# A nanobody against a Myxococcales acyl-CoA-binding protein

The target was acyl-CoA-binding protein from a Myxococcales bacterium, possibly one domain of it.

Target sequence: MSREEFDQARSRLDASKRSVDVTTQLELYGLYKQATEGDVQGSRPGALNIKARAKWDAWATRKGMSASEAQQAYVDLANQILEG

Starting nanobody, numbered sequentially: QVQLVESGGGLVQAGDSLRLSCAASGRTSSRAYRGWFRQALGKEREFVAVINWNGNRTYYTDSVKGRFTISRDNAKNTVYLQMNSLKPEDTAVYYCARVLFVPLAGGRYDVRPRYWGQGTQVTVSS

Backbone model:
């Protein structure tokens, strides 16, 4: 798994018009953040910030994955979405 | 638009083996993860096994590790579950599924079914 594959997967998903449910969108987001920025940072947003809290939680769930592991998982999930 | 059909279920004795098959037809995918789930009477449907698109990665629930083997034949669009050393606790309706596979931290993962077959009954008597 290479950085080129990761960048291509992101571009393919961005260009795609496939309908992707909210849970899967959050998983893609969390994997992307883990891959590019490492472990989750800051405090969990307050309960009234529903979208921000969900995004923070999705990133937090991937805490401890290496950049390489997160890149591989991102590419694999992207391929499942785009090919499925 | 995808159809999944399980076969190979039946009544067997504890210690026996069975091989389940799941044929896919309709709109198929070369990158699909395929899995097996099971549902015992009065219980929630539970994950059993999953295999990635080319068969080089497999994952199992702990209670079946070493006894069950998932495999696939992509030329036939068919996934198999070889079940050895069957126990009465394995009695369930077995469902194949097309799934999303999502790795999590610490070697954990999530398997989210998208399409289901109709199921095949496996009954293991003591």
């Amino acid at each position: 798994m290479s950085r080129e594959e990761f960048d291509q997967a992101r571009s393919r998903l961005d260009a795609s018009k496939r309908s992707v449910d909210v849970t899967t969108q959050l998983e893609l987001y969390g994997l992307y953040k883990q891959a590019t920025e490492g472990d989750v940072q800051g405090s969990r947003p307050g309960a009234l910030n529903i979208k921000a809290r969900a995004k923070w939680d999705a990133w937090a769930t991937r805490k401890g994955m290496s950049a390489s592991e997160a890149q591989q998982a991102y590419v694999d999930l992207a391929n499942q979405i785009l090919e499925g | 638009q995808v159809q999944l059909v399980e076969s190979g279920g039946g009544l067997v004795q504890a210690g026996d083996s069975l091989r389940l098959s799941c044929a896919a037809s309709g709109r198929t995918s070369s990158r699909a993860y395929r899995g097996w789930f099971r549902q015992a009477l009065g219980k929630e449907r539970e994950f059993v096994a999953v295999i990635n698109w080319n068969g080089n990665r497999t994952y199992y629930t702990d209670s079946v590790k070493g006894r069950f083997t998932i495999s696939r034949d992509n030329a036939k669009n068919t996934v198999y579950l070889q079940m050895n050393s069957l126990k009465p606790e394995d009695t369930a309706v077995y469902y194949c599924a097309r799934v999303l596979f999502v790795p999590l931290a610490g070697g954990r993962y999530d398997v989210r079914p998208r399409y289901w077959g109709q199921g095949t009954q496996v009954t293991v008597s003591s």

All structures were predicted, and every binding outcome was calculated from them rather than measured.

## CDR1 and CDR3 along the target's helices

Round 1 changed the binder's tyrosine 33 (CDR1) and proline 103 (CDR3), both to asparagine. Tyr33 had hydrogen-bonded to target Asp76 and lain against Asp76 and Gln80, while Pro103 had touched Ala73. The pair was predicted to be severely damaging. No reliable pose emerged, perhaps because aromatic surface and loop rigidity were lost together.

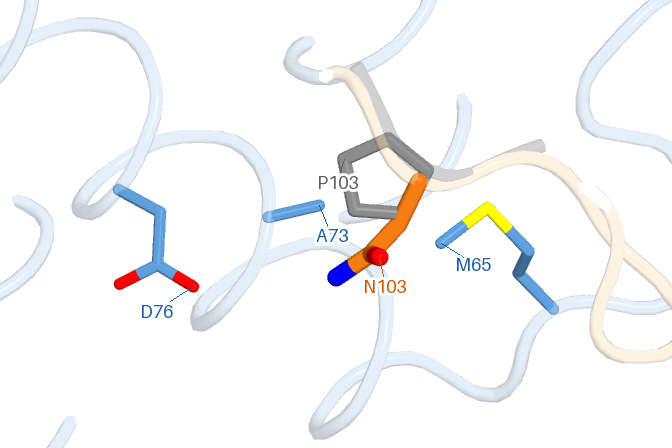
Proline 103 to asparagine near target Met65, Ala73 and Asp76, with the old side chain gray, the new one orange and target residues blue. Dashes in these pictures mark polar contacts in a single prediction; only those that persist from model to model count as bonds in the text.

Round 2 changed CDR1 alanine 32, which had no consistent target contact, to leucine. The calculation favored it, making this the current lead. Leu32 rested on target Gln80 and Gly84. Binder Arg31 gained a backbone hydrogen bond to target Glu83 as Ser29 and Ser30 lost their bonds to it, so the benefit may have come from resettling the loop.

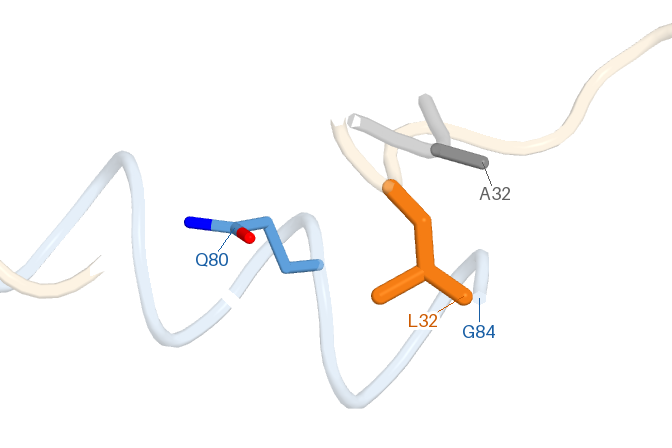
Alanine 32 to leucine, with target Gln80 and Gly84.

Round 3 combined serine 29 to arginine in CDR1 with aspartate 110 to histidine and arginine 112 to leucine in CDR3. Ser29 had grazed target Glu83, Asp110 had sat near the like-charged Glu27, and Arg112 had a salt bridge to Glu27 and a hydrogen bond to Thr24. The set was expected to enhance affinity and became the current lead. His110 hydrogen-bonded to target Glu27, Leu112 met Thr23, and Arg29 still only brushed Glu83. Relief of charge repulsion plausibly helped, though no substitution was tested alone.

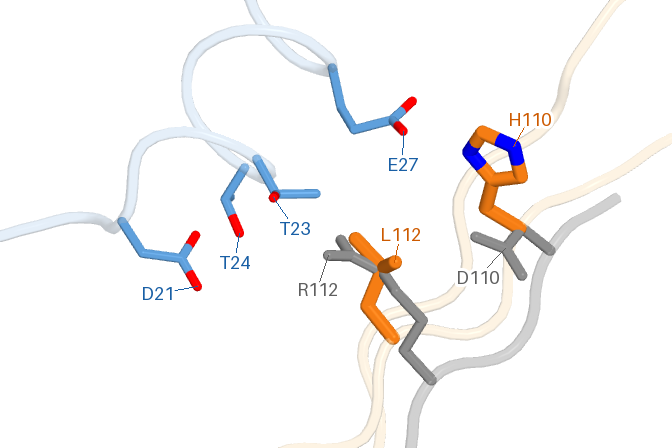
Arginine 112 to leucine and aspartate 110 to histidine, with target Asp21, Thr23, Thr24 and Glu27.

Round 4 changed leucine 32 to tyrosine, leucine 100 to aspartate and phenylalanine 101 to tryptophan. Leu32 had touched target Gln80 and Gly84, Leu100 had nestled among Thr24, Leu77 and Gln80, and Phe101's backbone had bonded to Gln80. The calculation strongly disfavored the variant. It yielded no credible pose; a charge against target Leu77 or crowding by the larger rings could have been responsible.

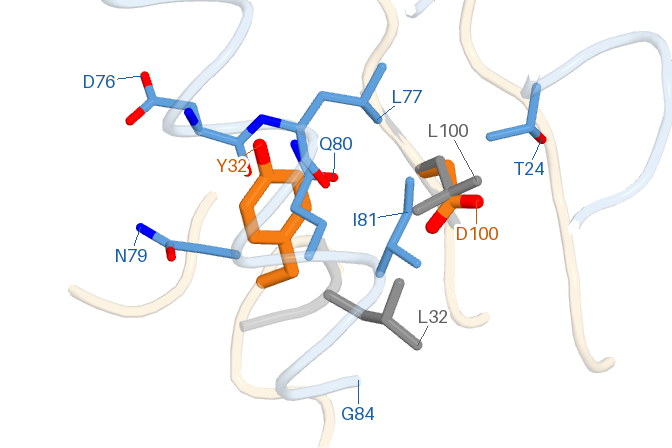
Leucine 32 to tyrosine and leucine 100 to aspartate, overlaid on the earlier design's pose near target Thr24, Leu77, Gln80 and Gly84.

## CDR1 at the target's C-terminus

In round 5, serine 30, then resting against target Gly84, became threonine. This was predicted to be tolerated, and the current lead stood. Thr30 hydrogen-bonded to the backbone of target Glu83, and binder Arg108 to that of Thr61. Such bonds may gain little when they merely replace bonds to water.

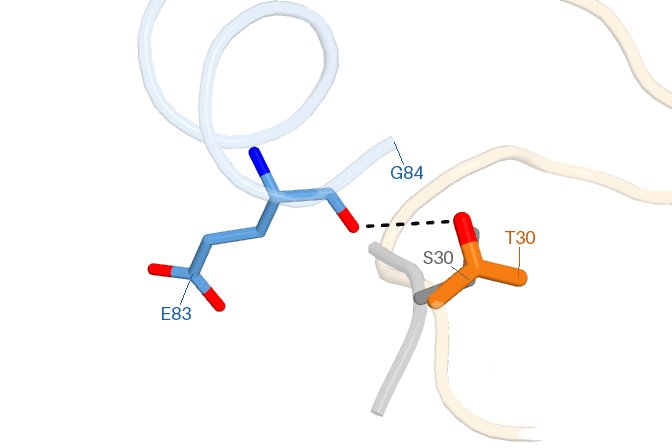
Serine 30 to threonine, with target Glu83 and Gly84.

Round 6 changed leucine 32 to aspartate and tyrosine 33 to lysine. Both had contacted target Gln80, and Leu32 also Gly84. Predicted affinity hardly moved, so neither was kept. Asp32 made no lasting contact, while Lys33 still lay on Gln80, its long hydrocarbon stem perhaps standing in for the ring. Leu32's packing appeared dispensable.

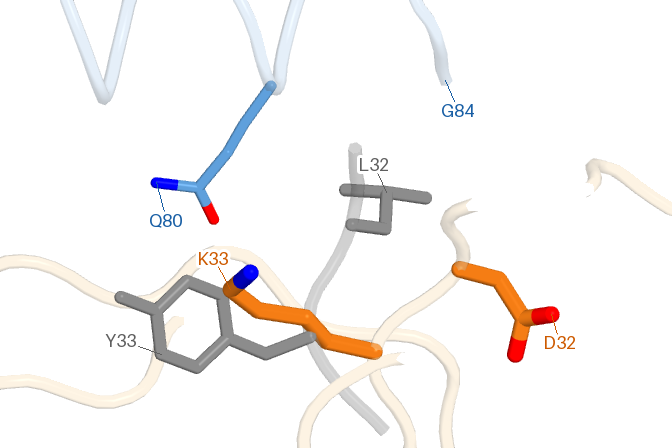
Tyrosine 33 to lysine and leucine 32 to aspartate, with target Gln80 and Gly84.

## CDR3 between the Gly64 loop and the Gln80 helix

Round 7 paired leucine 32 to glycine with alanine 105 to leucine. Leu32 had lain on target Gln80 and Gly84; Ala105 had touched Arg62 and shared a backbone hydrogen bond with Thr61. The pair was predicted to be advantageous and became the current lead. Gly32 had no stable contact, but Leu105 reached target Gly64 and Met65, binder Leu100 added target Ile81, and Arg29 settled on Glu83 and Gly84. New nonpolar packing was a likely contributor, although glycine may also have let CDR1 adjust.

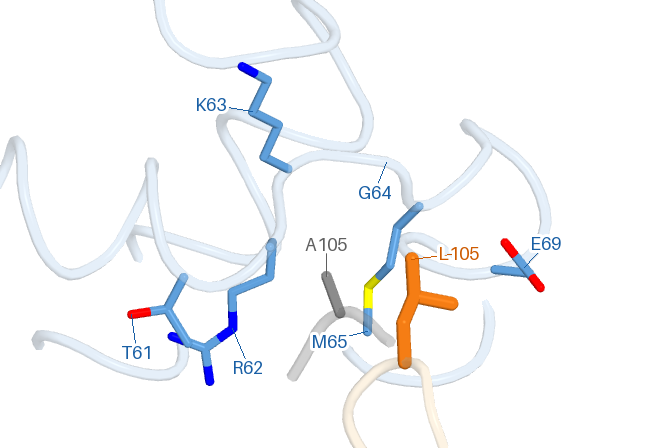
Alanine 105 to leucine, with target Thr61, Arg62, Gly64 and Met65.

Round 8 changed arginine 29 to threonine, leucine 100 to tryptophan and leucine 105 to aspartate. Arg29 had bonded to target Glu83's backbone and touched Gly84, Leu100 had contacted Thr24, Leu77, Gln80 and Ile81, and Leu105 had covered Gly64 and Met65. The combination was expected to reduce affinity and was dropped. Thr29 scarcely reached Glu83, Trp100 gained Val20 and a bond to Gln80's backbone but lost Leu77, and Asp105 sat near target Glu69. Repulsion there or lost packing could explain the decline.

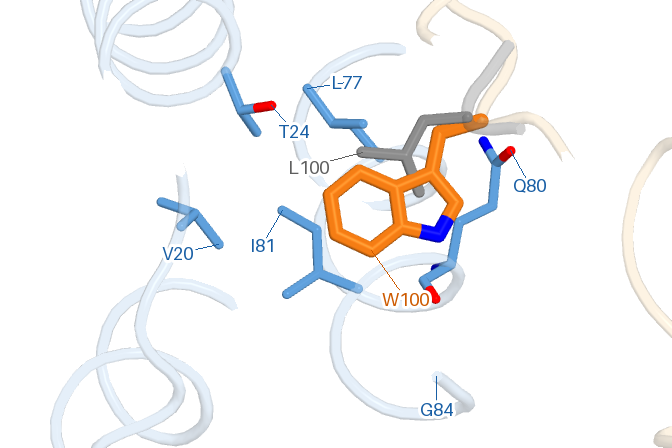
Leucine 100 to tryptophan, with target Val20, Thr24, Leu77, Gln80 and Ile81.

Round 9 changed CDR3 valine 99, in only glancing contact with target Gln80, to glutamine. This lone substitution was predicted to be highly damaging. No dependable pose was found. So faint a contact could not explain that, and Val99 may instead have supported the shape of CDR3.

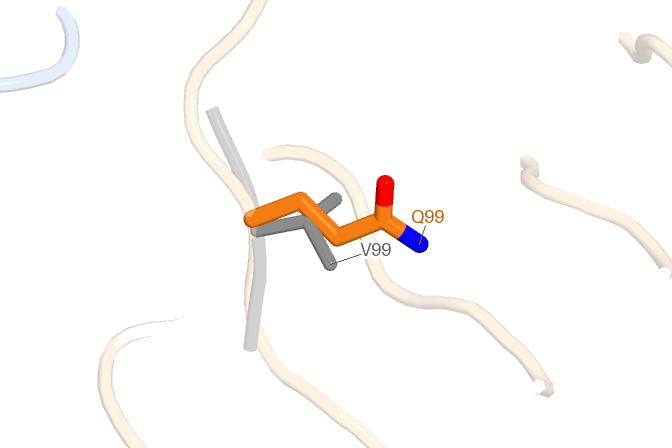
Valine 99 to glutamine, overlaid on the earlier design's pose, with no target residue near enough to draw.

Round 10 changed phenylalanine 101 to tyrosine and leucine 104 to methionine. Phe101's backbone had bonded to target Gln80, and Leu104 had leaned on Thr61. The calculation heavily disfavored the pair. Tyr101 kept the bond and Met104 touched Thr61 and Arg62, while binder Arg29 lost target Gly84 and Leu112 lost Thr24. These modest shifts did not account for so large a drop.

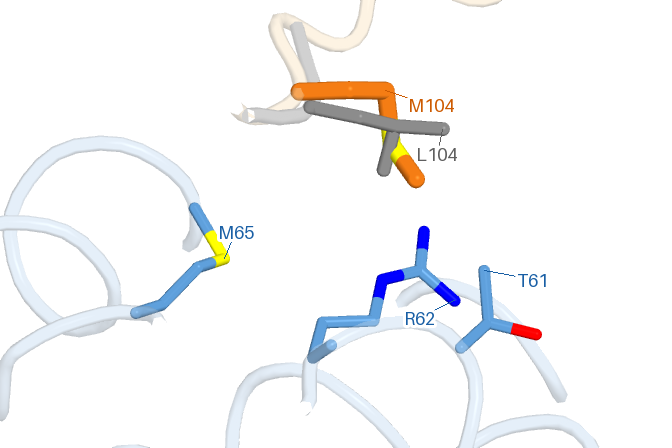
Leucine 104 to methionine, with target Thr61, Arg62 and Met65.

In round 11, tyrosine 33, against target Gln80, became histidine, and leucine 104, against Thr61, became serine. A large loss of affinity was expected. His33 stayed on Gln80, Ser104 only skimmed Arg62, and binder Arg29 and Arg31 lost their packing on target Glu83. Smaller side chains may have loosened both loops, but their effects could not be separated.

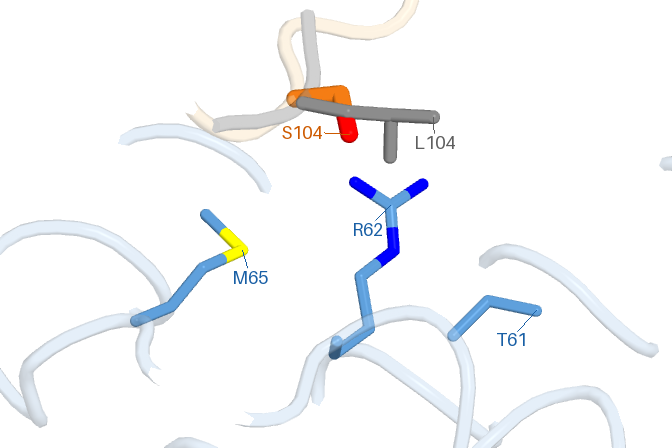
Leucine 104 to serine, with target Thr61, Arg62 and Met65.

## The edges of the interface

Round 12 changed serine 30, now at the fringe of target Glu83, to asparagine. The calculation was indifferent, and the current lead remained. Asn30 found no regular partner, consistent with a position facing mostly solvent.

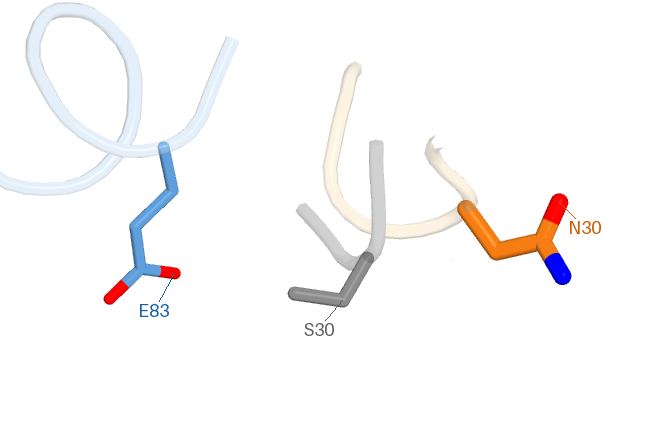
Serine 30 to asparagine, with target Glu83.

Round 13 made three CDR3 substitutions: arginine 98 to serine, leucine 104 to tyrosine and leucine 112 to isoleucine. Arg98 had bonded to target Gly84's backbone, Leu104 had touched Thr61, and Leu112 had contacted Thr24 and Glu27. The set was predicted to be tolerated but was not adopted. Ser98 lost contact, Tyr104 hydrogen-bonded to Glu27 and spanned Thr61 and Arg62, and Ile112 met Thr23 and Glu27. Gains and losses may have cancelled.

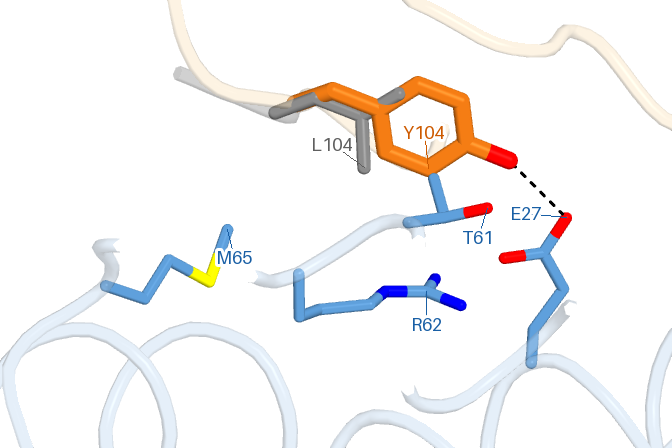
Leucine 104 to tyrosine, with target Glu27, Thr61, Arg62 and Met65.

Round 14 changed serine 30, still only marginally touching target Glu83, to glycine. Affinity was expected to stay about level, leaving the current lead in place. Gly30 grazed Glu83 too, again suggesting that this side chain contributed little.

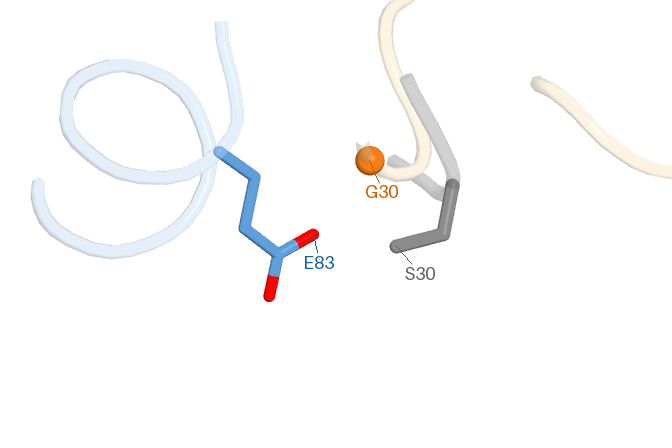
Serine 30 to glycine, with target Glu83.

Round 15 changed phenylalanine 101 to leucine and proline 103 to aspartate. Phe101 had its backbone bond to target Gln80, and Pro103 had brushed Met65. The pair was predicted to be neutral and was set aside. Leu101 preserved the bond, and Asp103 lightly touched Met65 and Ala73. Neither ring seemed essential, and binder Leu104 lost target Thr61 without a net cost.

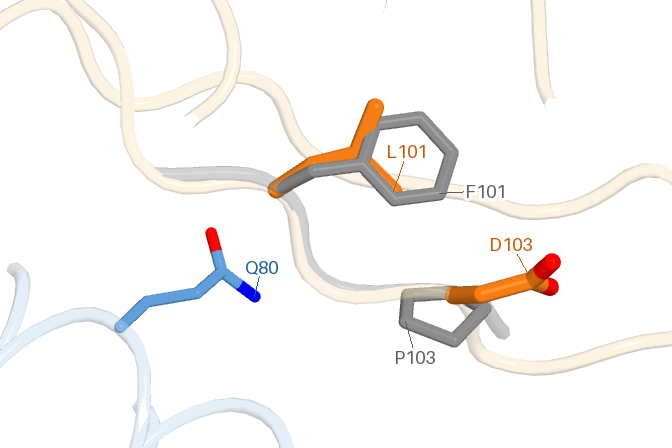
Phenylalanine 101 to leucine and proline 103 to aspartate, with target Gln80.

In round 16, leucine 105, lying on target Gly64 and Met65, became isoleucine. The calculation showed no real preference, so leucine stayed. Ile105 made the same contacts, suggesting that either branched nonpolar shape suited this patch.

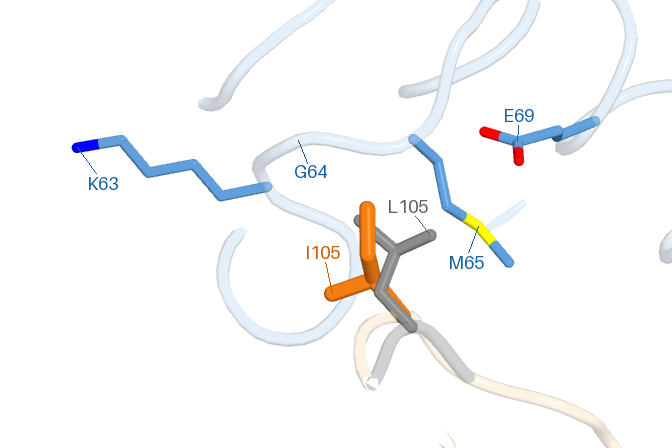
Leucine 105 to isoleucine, with target Lys63, Gly64, Met65 and Glu69.

## What the target wants from a binder

The best design came from round 7 and carried Arg29, Gly32, Leu105, His110 and Leu112. Its modelled interface was confident, and it was predicted to bind far better than the start.

Final sequence: QVQLVESGGGLVQAGDSLRLSCAASGRTRSRGYRGWFRQALGKEREFVAVINWNGNRTYYTDSVKGRFTISRDNAKNTVYLQMNSLKPEDTAVYYCARVLFVPLLGGRYHVLPRYWGQGTQVTVSS

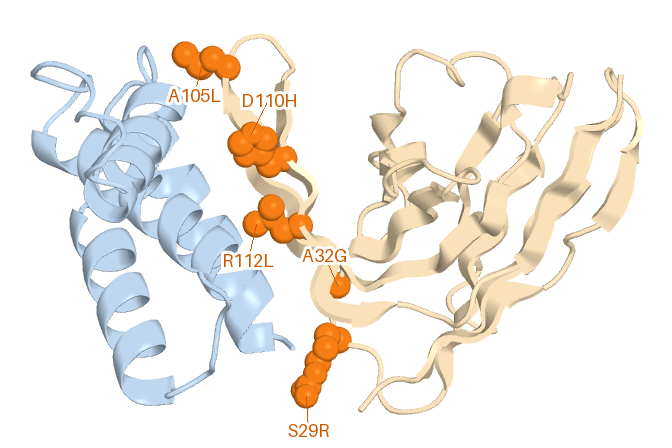
The whole final complex, with the target pale blue, the binder pale orange and side chains that differ from the start as orange spheres.

The predictions favored a largely nonpolar CDR3: Leu100 against target Thr24, Leu77, Gln80 and Ile81, Val102 on Leu77, and leucine or isoleucine at 105 over Gly64 and Met65. Near target Glu27 they favored a hydrogen-bonding histidine at 110 together with a branched nonpolar residue at 112. Target Gln80 took a backbone bond from binder position 101, with phenylalanine or leucine there, and packing from tyrosine or lysine at 33. Binder Arg29 and Arg31 covered target Glu83, while positions 30 and 32 were permissive.

The clearest thing to avoid was glutamine in place of Val99. Other warnings came only from combined substitutions: aspartate at 100 or 105, tryptophan at 100, tyrosine or tryptophan at 101, asparagine or histidine at 33, and serine or methionine at 104. Overall, the predictions favored keeping acidic side chains away from target Glu27 and Glu69, and extra hydrogen bonds alone did not reliably help.